Target, a DUF596 domain-containing protein from Streptomycetaceae: MKDWADDEYCLYVNGGEASDLWAVLADWTQGEDEEEWKKHIPRFARLIACWQPLGFIRVFRSDEWPAYGAGQEVTGEELTELLTDPRSWAYAEEPTQWICVASGDRPISELEEGMCDEGQ

Starting binder, an antibody Fv: VH: QVQLVQSGAEVKKPGSSVKVSCKASGGTFSLYAISWVRQAPGQGLEYLGWINPSSGVAKYNEKFKGRVTITADKSTSTAYMELSSLRSEDTAVYYCARGSDLFSSLPDNLAYWGQGTMVTVSS VL: DVVMTQSPLSLPVTLGQPASISCRSSQSVPKFKGGDLLYWFQQRPGQSPRRLIYKASNRDSGVPDRFSGSGSGTDFTLKISRVEAEDVGVYYCMQSHEGLFTFGQGTKLEIK

The two are predicted to dock like this:
């Protein structure tokens, strides 16, 4: 059995659910407090930035709902810019864009300790 | 406070479809997954699947894949479960349920339950 | 496939006596933030299920303190310290794994 870190498991499950970025933070904090959510943006931005090029997670953006079905995949520098923009992680009742995570094509069982260490 | 109200009982013939509704109140609808569970007479609980109302993505128990469709309508705060190609063994009470936390697929699932909808499949 | 096995399946109990229900998972139950993703439900006759315990040992709001959950890994227990008449019903364990749920078969608690 894979020995999960809690944040890895949170991201993995939300990928399978095609969750919006803010929902990853909401699941992590188990609450509706957006100020508390924001404290954890760096954690999940780092994980997504690592996992996406490795094939474990995908990110989609769209001006139409739903992002996963209607959106375009975001990679490279565009992904970096998206993840560092706090607006990408914000909840809105009437959003003008949707940004979600989704399961990558690479089996999560191939994720090993140290893969996200700098210099890998 | 959180309240899930389901549509009324249905009597169906084999081979037809049924669509059960679940209207949620007491929170922001799109922030909480809605799950569906059924219980045949005298039997245990059986999980069907769930929907993320924000993303529109549904996930299903493999046993029912291809026959069950779960959808959500944010404008009416209502989730739906449709079961097709009905058989007599699909006779059951169908429940919707919601977690107590946002996107509670992780920590706190199935905290609030609807009243159940009896679906009877007979010729 | 994950299998959840409850024992006993039928549990006759004298009022005021303790009751204990076992739940065993065929695989280790996932953990999140130190808690096993294992849940207990009560279904009174003619009613919808009600969640009693989340993450193995935490009581939901409004659940009497005579109910307690314990265990980890593959083996979990629900205990009722003193059974009352309103405790009659069927009790289910459930685990969450990768966003899907698996229920045990249920344990019917009856008053002798």
């Amino acid at each position: 059995m894979k020995d999960w870190a809690d944040d890895e498991y949170c991201l993995y499950v939300n990928g399978g659910e095609a969750s919006d970025l803010w929902a990853v933070l909401a699941d992590w904090t188990q609450g509706e407090d957006e100020e508390e959510w924001k404290k954890h943006i760096p954690r999940f931005a780092r994980l997504i930035a690592c996992w996406q090029p490795l094939g474990f997670i995908r990110v989609f953006r769209s001006d139409e709902w739903p992002a996963y079905g209607a959106g375009q995949e975001v990679t490279g520098e565009e992904l970096t810019e998206l993840l560092t923009d706090p607006r990408s992680w914000a909840y809105a009742e009437e959003p003008t864009q949707w940004i979600c995570v989704a399961s990558g094509d690479r089996p999560i069982s191939e994720l090993e300790e140290g893969m996200c260490d700098e210099g890998q | 406070q959180v309240q899930l109200v389901q549509s009324g009982a249905e009597v169906k013939k084999p081979g037809s479809s049924v669509k059960v509704s679940c209207k949620a109140s007491g929170g922001t609808f799109s922030l909480y997954a809605i799950s569906w569970v059924r219980q045949a007479p005298g039997q245990g609980l059986e999980y069907l699947g769930w929907i993320n109302p924000s993303s529109g993505v549904a996930k299903y128990n493999e046993k029912f894949k291809g026959r069950v469709t779960i959808t959500a309508d944010k404008s009416t705060s209502t989730a739906y479960m449709e079961l097709s190609s009905l058989r007599s063994e699909d006779t059951a009470v169908y429940y919707c349920a919601r977690g107590s936390d946002l996107f509670s697929s992780l920590p706190d699932n199935l905290a609030y339950w609807g009243q159940g909808t009896m679906v009877t499949v007979s010729s | 496939d994950v299998v959840m096995t409850q024992s006993p399946l039928s549990l006759p109990v004298t009022l005021g006596q303790p009751a204990s229900i076992s739940c065993r998972s065929s695989q280790s139950v996932p953990k999140f933030k130190g808690g096993d993703l294992l849940y207990w439900f009560q279904q009174r006759p003619g009613q919808s299920p009600r969640r009693l315990i989340y993450k193995a040992s935490n009581r939901d709001s409004g659940v009497p303190d005579r109910f307690s959950g314990s265990g980890s890994g593959t083996d979990f227990t629900l205990k009722i310290s003193r059974v009352e008449a309103e405790d009659v019903g069927v009790y289910y364990c459930m685990q969450s794994h990768e966003g899907l749920f698996t229920f045990g078969q249920g344990t019917k608690l009856e008053i002798k």

The site was largely helical, mixing the exposed hydrophobic side chains of Y9, Y12, V13, W22 and W28 with the acidic D6, E17 and D27, while W65 lay in a loop. Binder residues carry HC or LC for the heavy or light chain, and unprefixed residues are the target's; numbering is sequential along each chain. All structures and changes in binding were computed by a prediction model, not measured. Each variant was compared with the reference, the best design up to that point.

The first variant carried LC K33Y in CDR-L1, where the lysine lay against D6 and W28 and hydrogen-bonded with both. With tyrosine in place, the binder was predicted to fall far short of the starting design. No reliable pose emerged, but a bulky, neutral ring may be a poor replacement for a flexible cation beside D6.

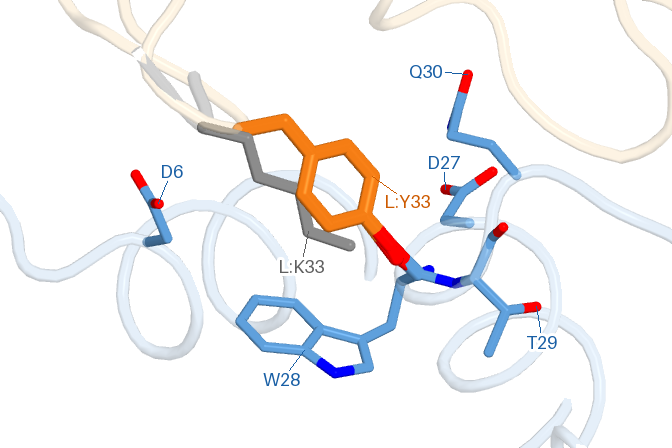
LC K33Y near D6 and W28, with the old side chain gray, the new one orange and target residues blue. Dashes in these pictures mark polar contacts in a single prediction; the text follows the consensus of the predictions, so the two can differ.

LC G99L replaced a CDR-L3 glycine that had no consistent contact. In the model, it left the binder better at binding the target, and this variant became the reference. The leucine settled against Y12, V13 and G16, probably covering hydrophobic surface that glycine had left exposed.

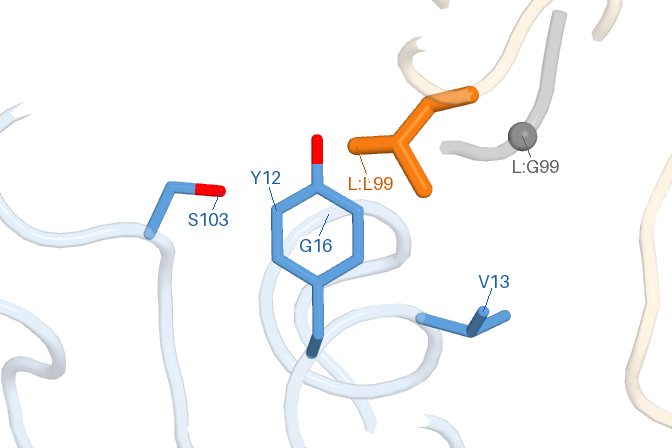
LC G99L beside Y12, V13 and G16, with the old binder superposed on the new pose.

HC S105R in CDR-H3 came with LC F32R in CDR-L1. The serine had hydrogen-bonded to D27, and the phenylalanine had rested on D6 and Y9. The pair gave a much weaker predicted binder. The model could not place it with confidence, so neither substitution could be singled out, but positive charge near an acidic site was evidently not sufficient.

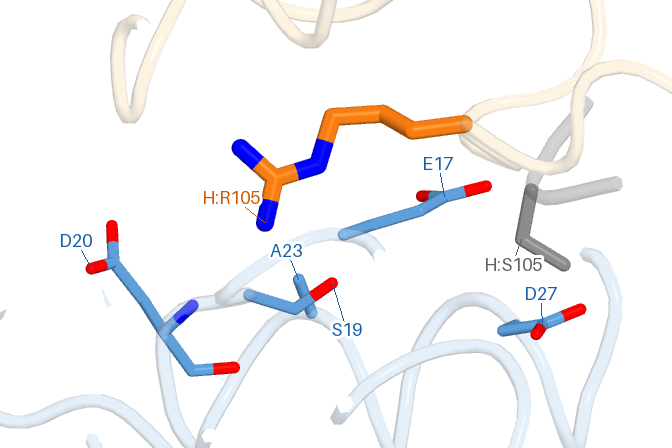
HC S105R with E17, D20, A23 and D27.

HC G56A changed a CDR-H2 glycine that grazed W65, and the accompanying HC S104R a CDR-H3 serine with no steady partner. With both in place, the binder was predicted to outbind the reference, and both were carried forward. The alanine packed against W65, while the arginine lay on W22 and hydrogen-bonded to D27 through its own backbone. Either tryptophan contact could have contributed.

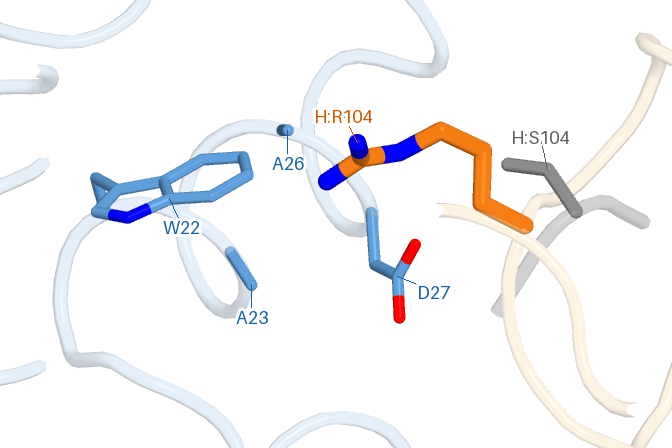
HC S104R with W22, A23, A26 and D27.

HC A56I and LC P30Y enlarged the alanine on W65 and a CDR-L1 proline on Y9. In the model, they left the binder worse at binding. The isoleucine still met W65, and the tyrosine touched W4 and Y9 and hydrogen-bonded to D6, but HC P107 lost V13 and LC L37 lost Y9. The added bulk may have disturbed neighbouring packing.

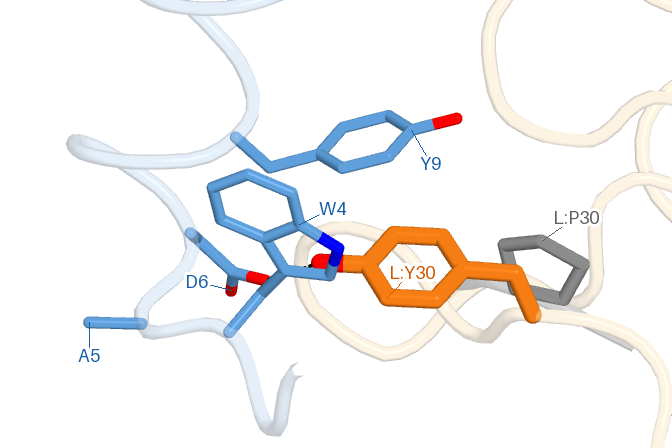
LC P30Y near W4, D6 and Y9, with the old binder superposed on the new pose.

HC S105K and LC L37G replaced the serine bonded to D27 and a CDR-L1 leucine resting on Y9. The result was a weaker predicted binder. The lysine only brushed E17 and D27, and the glycine made no lasting contact, so either lost interaction might have accounted for the drop.

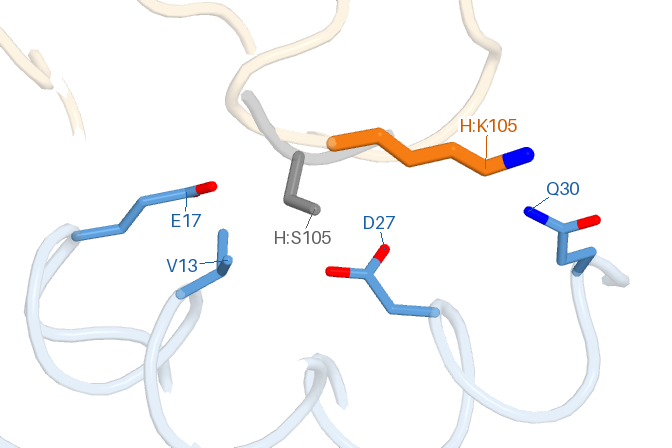
HC S105K with V13, E17, D27 and Q30.

HC F103I removed a CDR-H3 ring that lay against Q30. With isoleucine there, predicted binding roughly matched the reference, which was retained. The new side chain leaned on E32 instead, suggesting that this position did not require an aromatic ring.

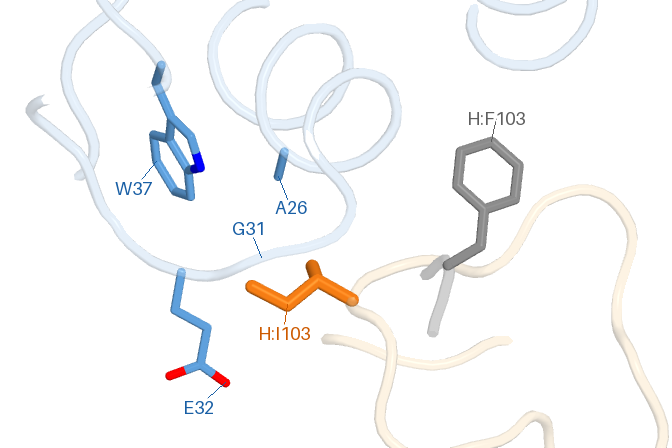
HC F103I near A26, G31 and E32, with the old binder superposed on the new pose.

LC F32S and LC L99K exchanged the phenylalanine on D6 and Y9 and the leucine on Y12, V13 and G16. In the model, the binder became far worse at binding. The pose shifted, with the serine just reaching Q30 and the lysine touching V13 and forming salt bridges to E17 and D27. Those ion pairs apparently could not make up for the lost packing.

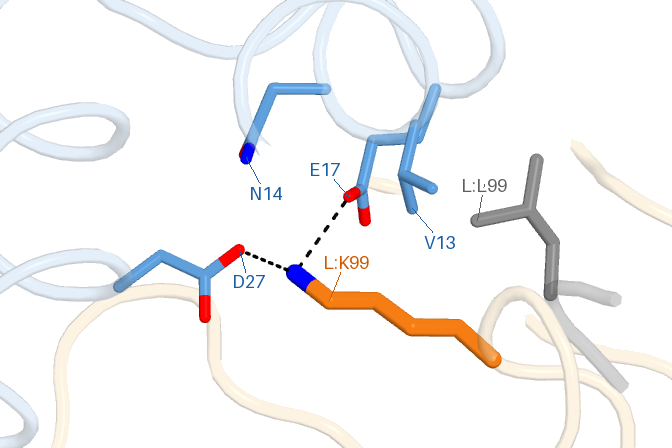
LC L99K near V13, E17 and D27, with the old binder superposed on the new pose.

HC R104A removed the arginine that engaged W22 and D27, while LC L99F replaced the leucine on Y12, V13 and G16. Together they produced a weaker computed binder. The alanine had no stable contact, and the phenylalanine kept V13 and G16 but not Y12. Both losses were plausible causes.

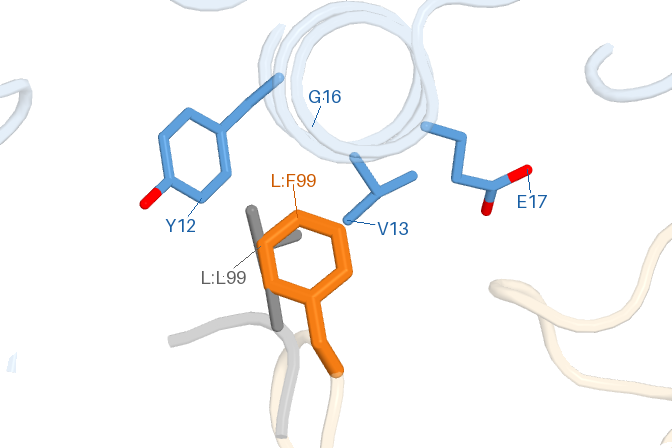
LC L99F with Y12, V13, G16 and E17.

LC L37F altered only the leucine packed against Y9. With phenylalanine in place, the binder was predicted to underperform the reference. The ring still met Y9, but LC S96 lost its hydrogen bond to that tyrosine and HC P107 came off V13, as though the space suited leucine better than anything bulkier.

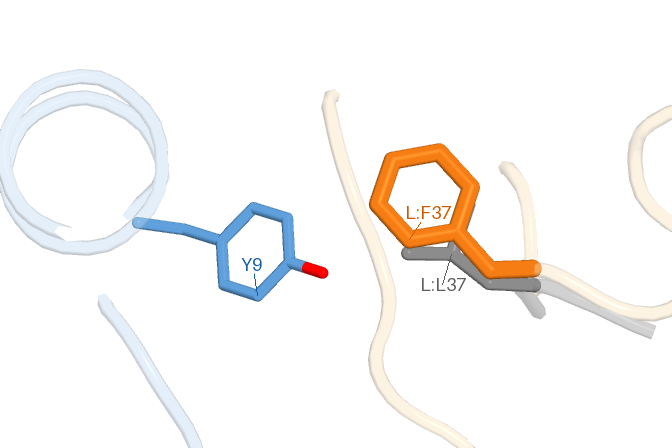
LC L37F beside Y9.

HC P107I replaced a CDR-H3 proline that touched V13. In the model, it left the binder far better at binding, and this variant became the reference. The isoleucine reached Y9, C10, V13 and D27. Its branched side chain probably filled the space among these helical residues more completely, although freeing the backbone from proline may also have helped.

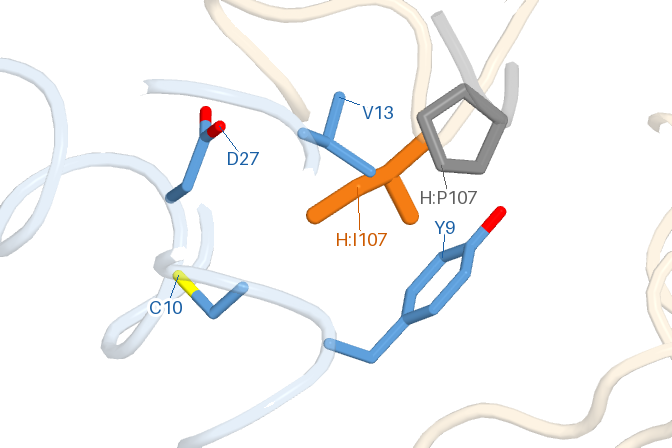
HC P107I with Y9, C10, V13 and D27.

LC S96T added a methyl group to the CDR-L3 serine that hydrogen-bonded to Y9. It gave an about equally good predicted binder and was not kept. The threonine only skimmed Y9, implying that the hydrogen bond contributed little.

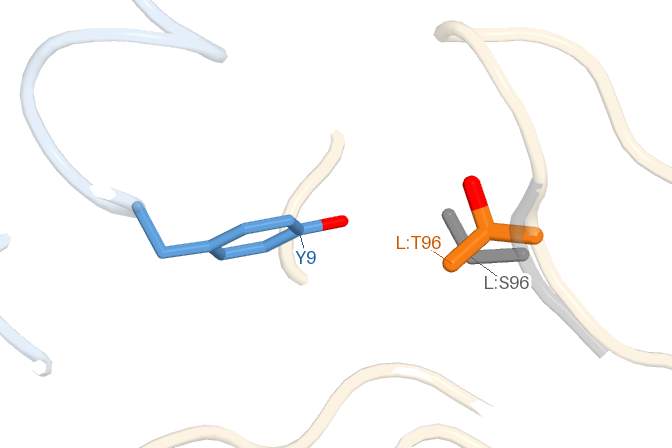
LC S96T beside Y9.

HC L106N changed a CDR-H3 leucine that lay against E17 and bonded to it through its own backbone. With asparagine in place, the binder was predicted to roughly match the reference, which stood. The asparagine preserved both interactions and added a hydrogen bond to E17, perhaps offsetting contacts lost elsewhere with Y9 and G16.

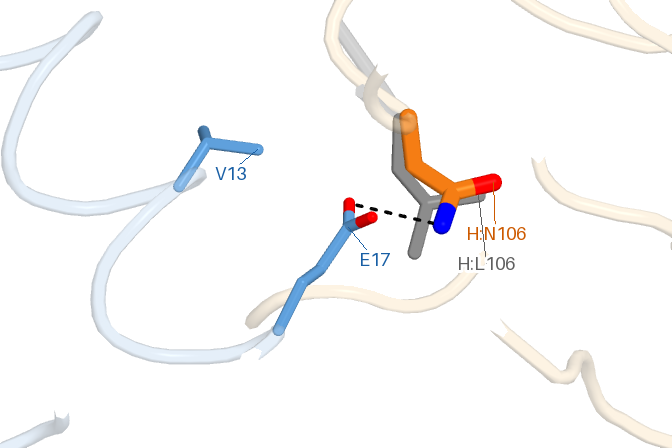
HC L106N with V13 and E17.

HC W50R replaced the CDR-H2 tryptophan packed against E17. In the model, it left the binder worse at binding. The arginine formed a salt bridge with E17, but the hydrogen bonds from HC N52 to E17 and from HC R104 to D27 disappeared. The broad indole may have supported the surrounding loops better than a flexible charge could.

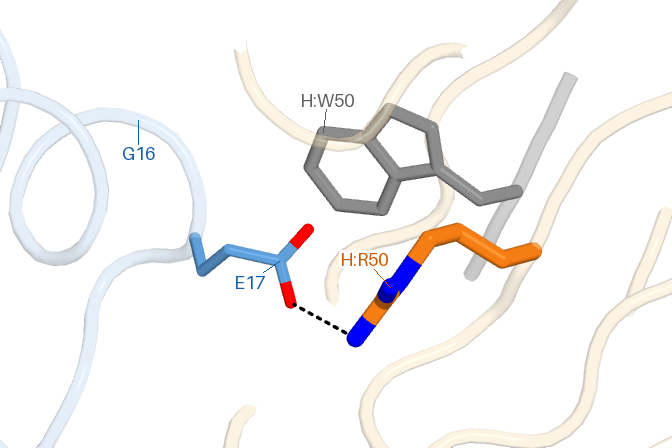
HC W50R with G16 and E17.

HC L106D returned to the leucine that packed and bonded with E17. This substitution made a much weaker predicted binder. The aspartate touched V13 rather than E17, and its CDR-H3 neighbours lost contacts with W22 and D27. Since the similarly sized asparagine had been tolerated, repulsion from the target's carboxylates was the likely cause.

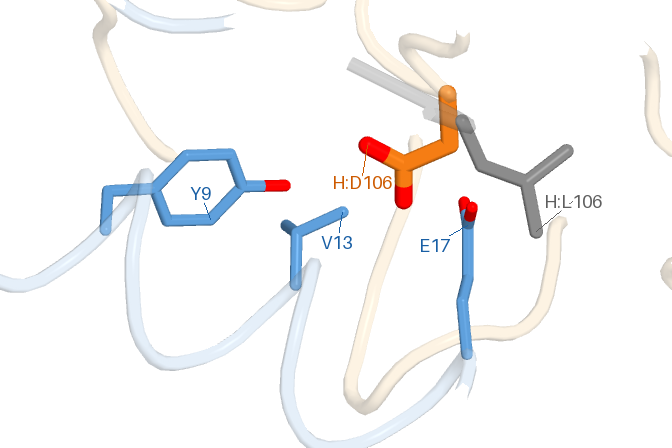
HC L106D with Y9, V13 and E17.

LC E98M replaced a CDR-L3 glutamate in marginal contact with Y12. With methionine there, the binder was predicted to underperform the reference by a wide margin. The methionine packed against W4, Y9 and Y12 and made a backbone hydrogen bond to Y9, so its own contacts did not explain the result. Heavy-chain contacts lost at E17 and D27 may have mattered more.

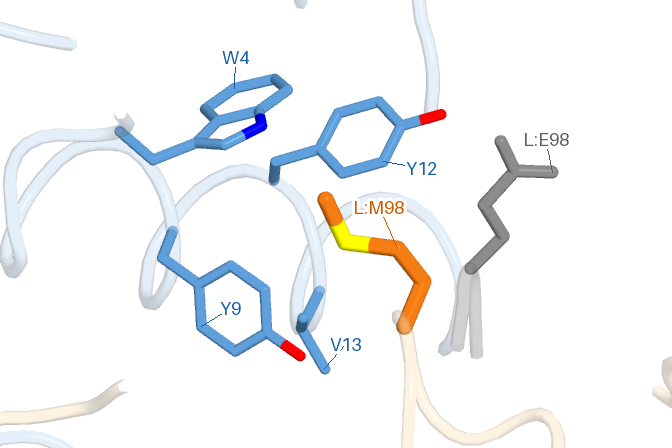
LC E98M near W4, Y9 and Y12, with the old binder superposed on the new pose.

The best design carried LC G99L, HC G56A, HC S104R and HC P107I. Its interface was modelled with confidence, and its predicted binding was far better than that of the start.

Its sequence: VH: QVQLVQSGAEVKKPGSSVKVSCKASGGTFSLYAISWVRQAPGQGLEYLGWINPSSAVAKYNEKFKGRVTITADKSTSTAYMELSSLRSEDTAVYYCARGSDLFRSLIDNLAYWGQGTMVTVSS VL: DVVMTQSPLSLPVTLGQPASISCRSSQSVPKFKGGDLLYWFQQRPGQSPRRLIYKASNRDSGVPDRFSGSGSGTDFTLKISRVEAEDVGVYYCMQSHELLFTFGQGTKLEIK

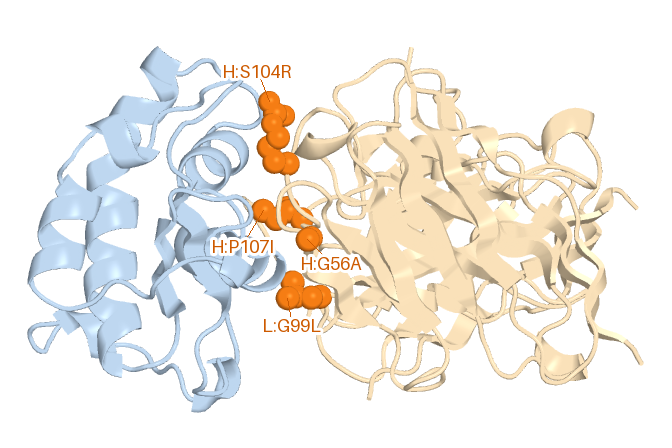
The final complex, with the target pale blue, the binder pale orange and the side chains that differ from the start as orange spheres.

The predictions favored medium-sized aliphatic side chains against the helical surface from Y9 to G16, most clearly isoleucine at HC 107 and leucine at LC 99, with leucine also preferred to phenylalanine at LC 37. They favored keeping LC K33 beside D6 and W28, HC W50 against E17, and LC E98 despite its scant contact. Support for the aromatic LC F32, the small HC A56 on W65, the long HC R104 on W22 and the hydrogen-bonding HC S105 at D27 came only from paired substitutions. HC 103 accepted isoleucine, LC 96 threonine and HC 106 neutral asparagine. The changes to avoid were a negative charge at HC 106, trading established packing for salt bridges, and adding bulk that cost contacts elsewhere.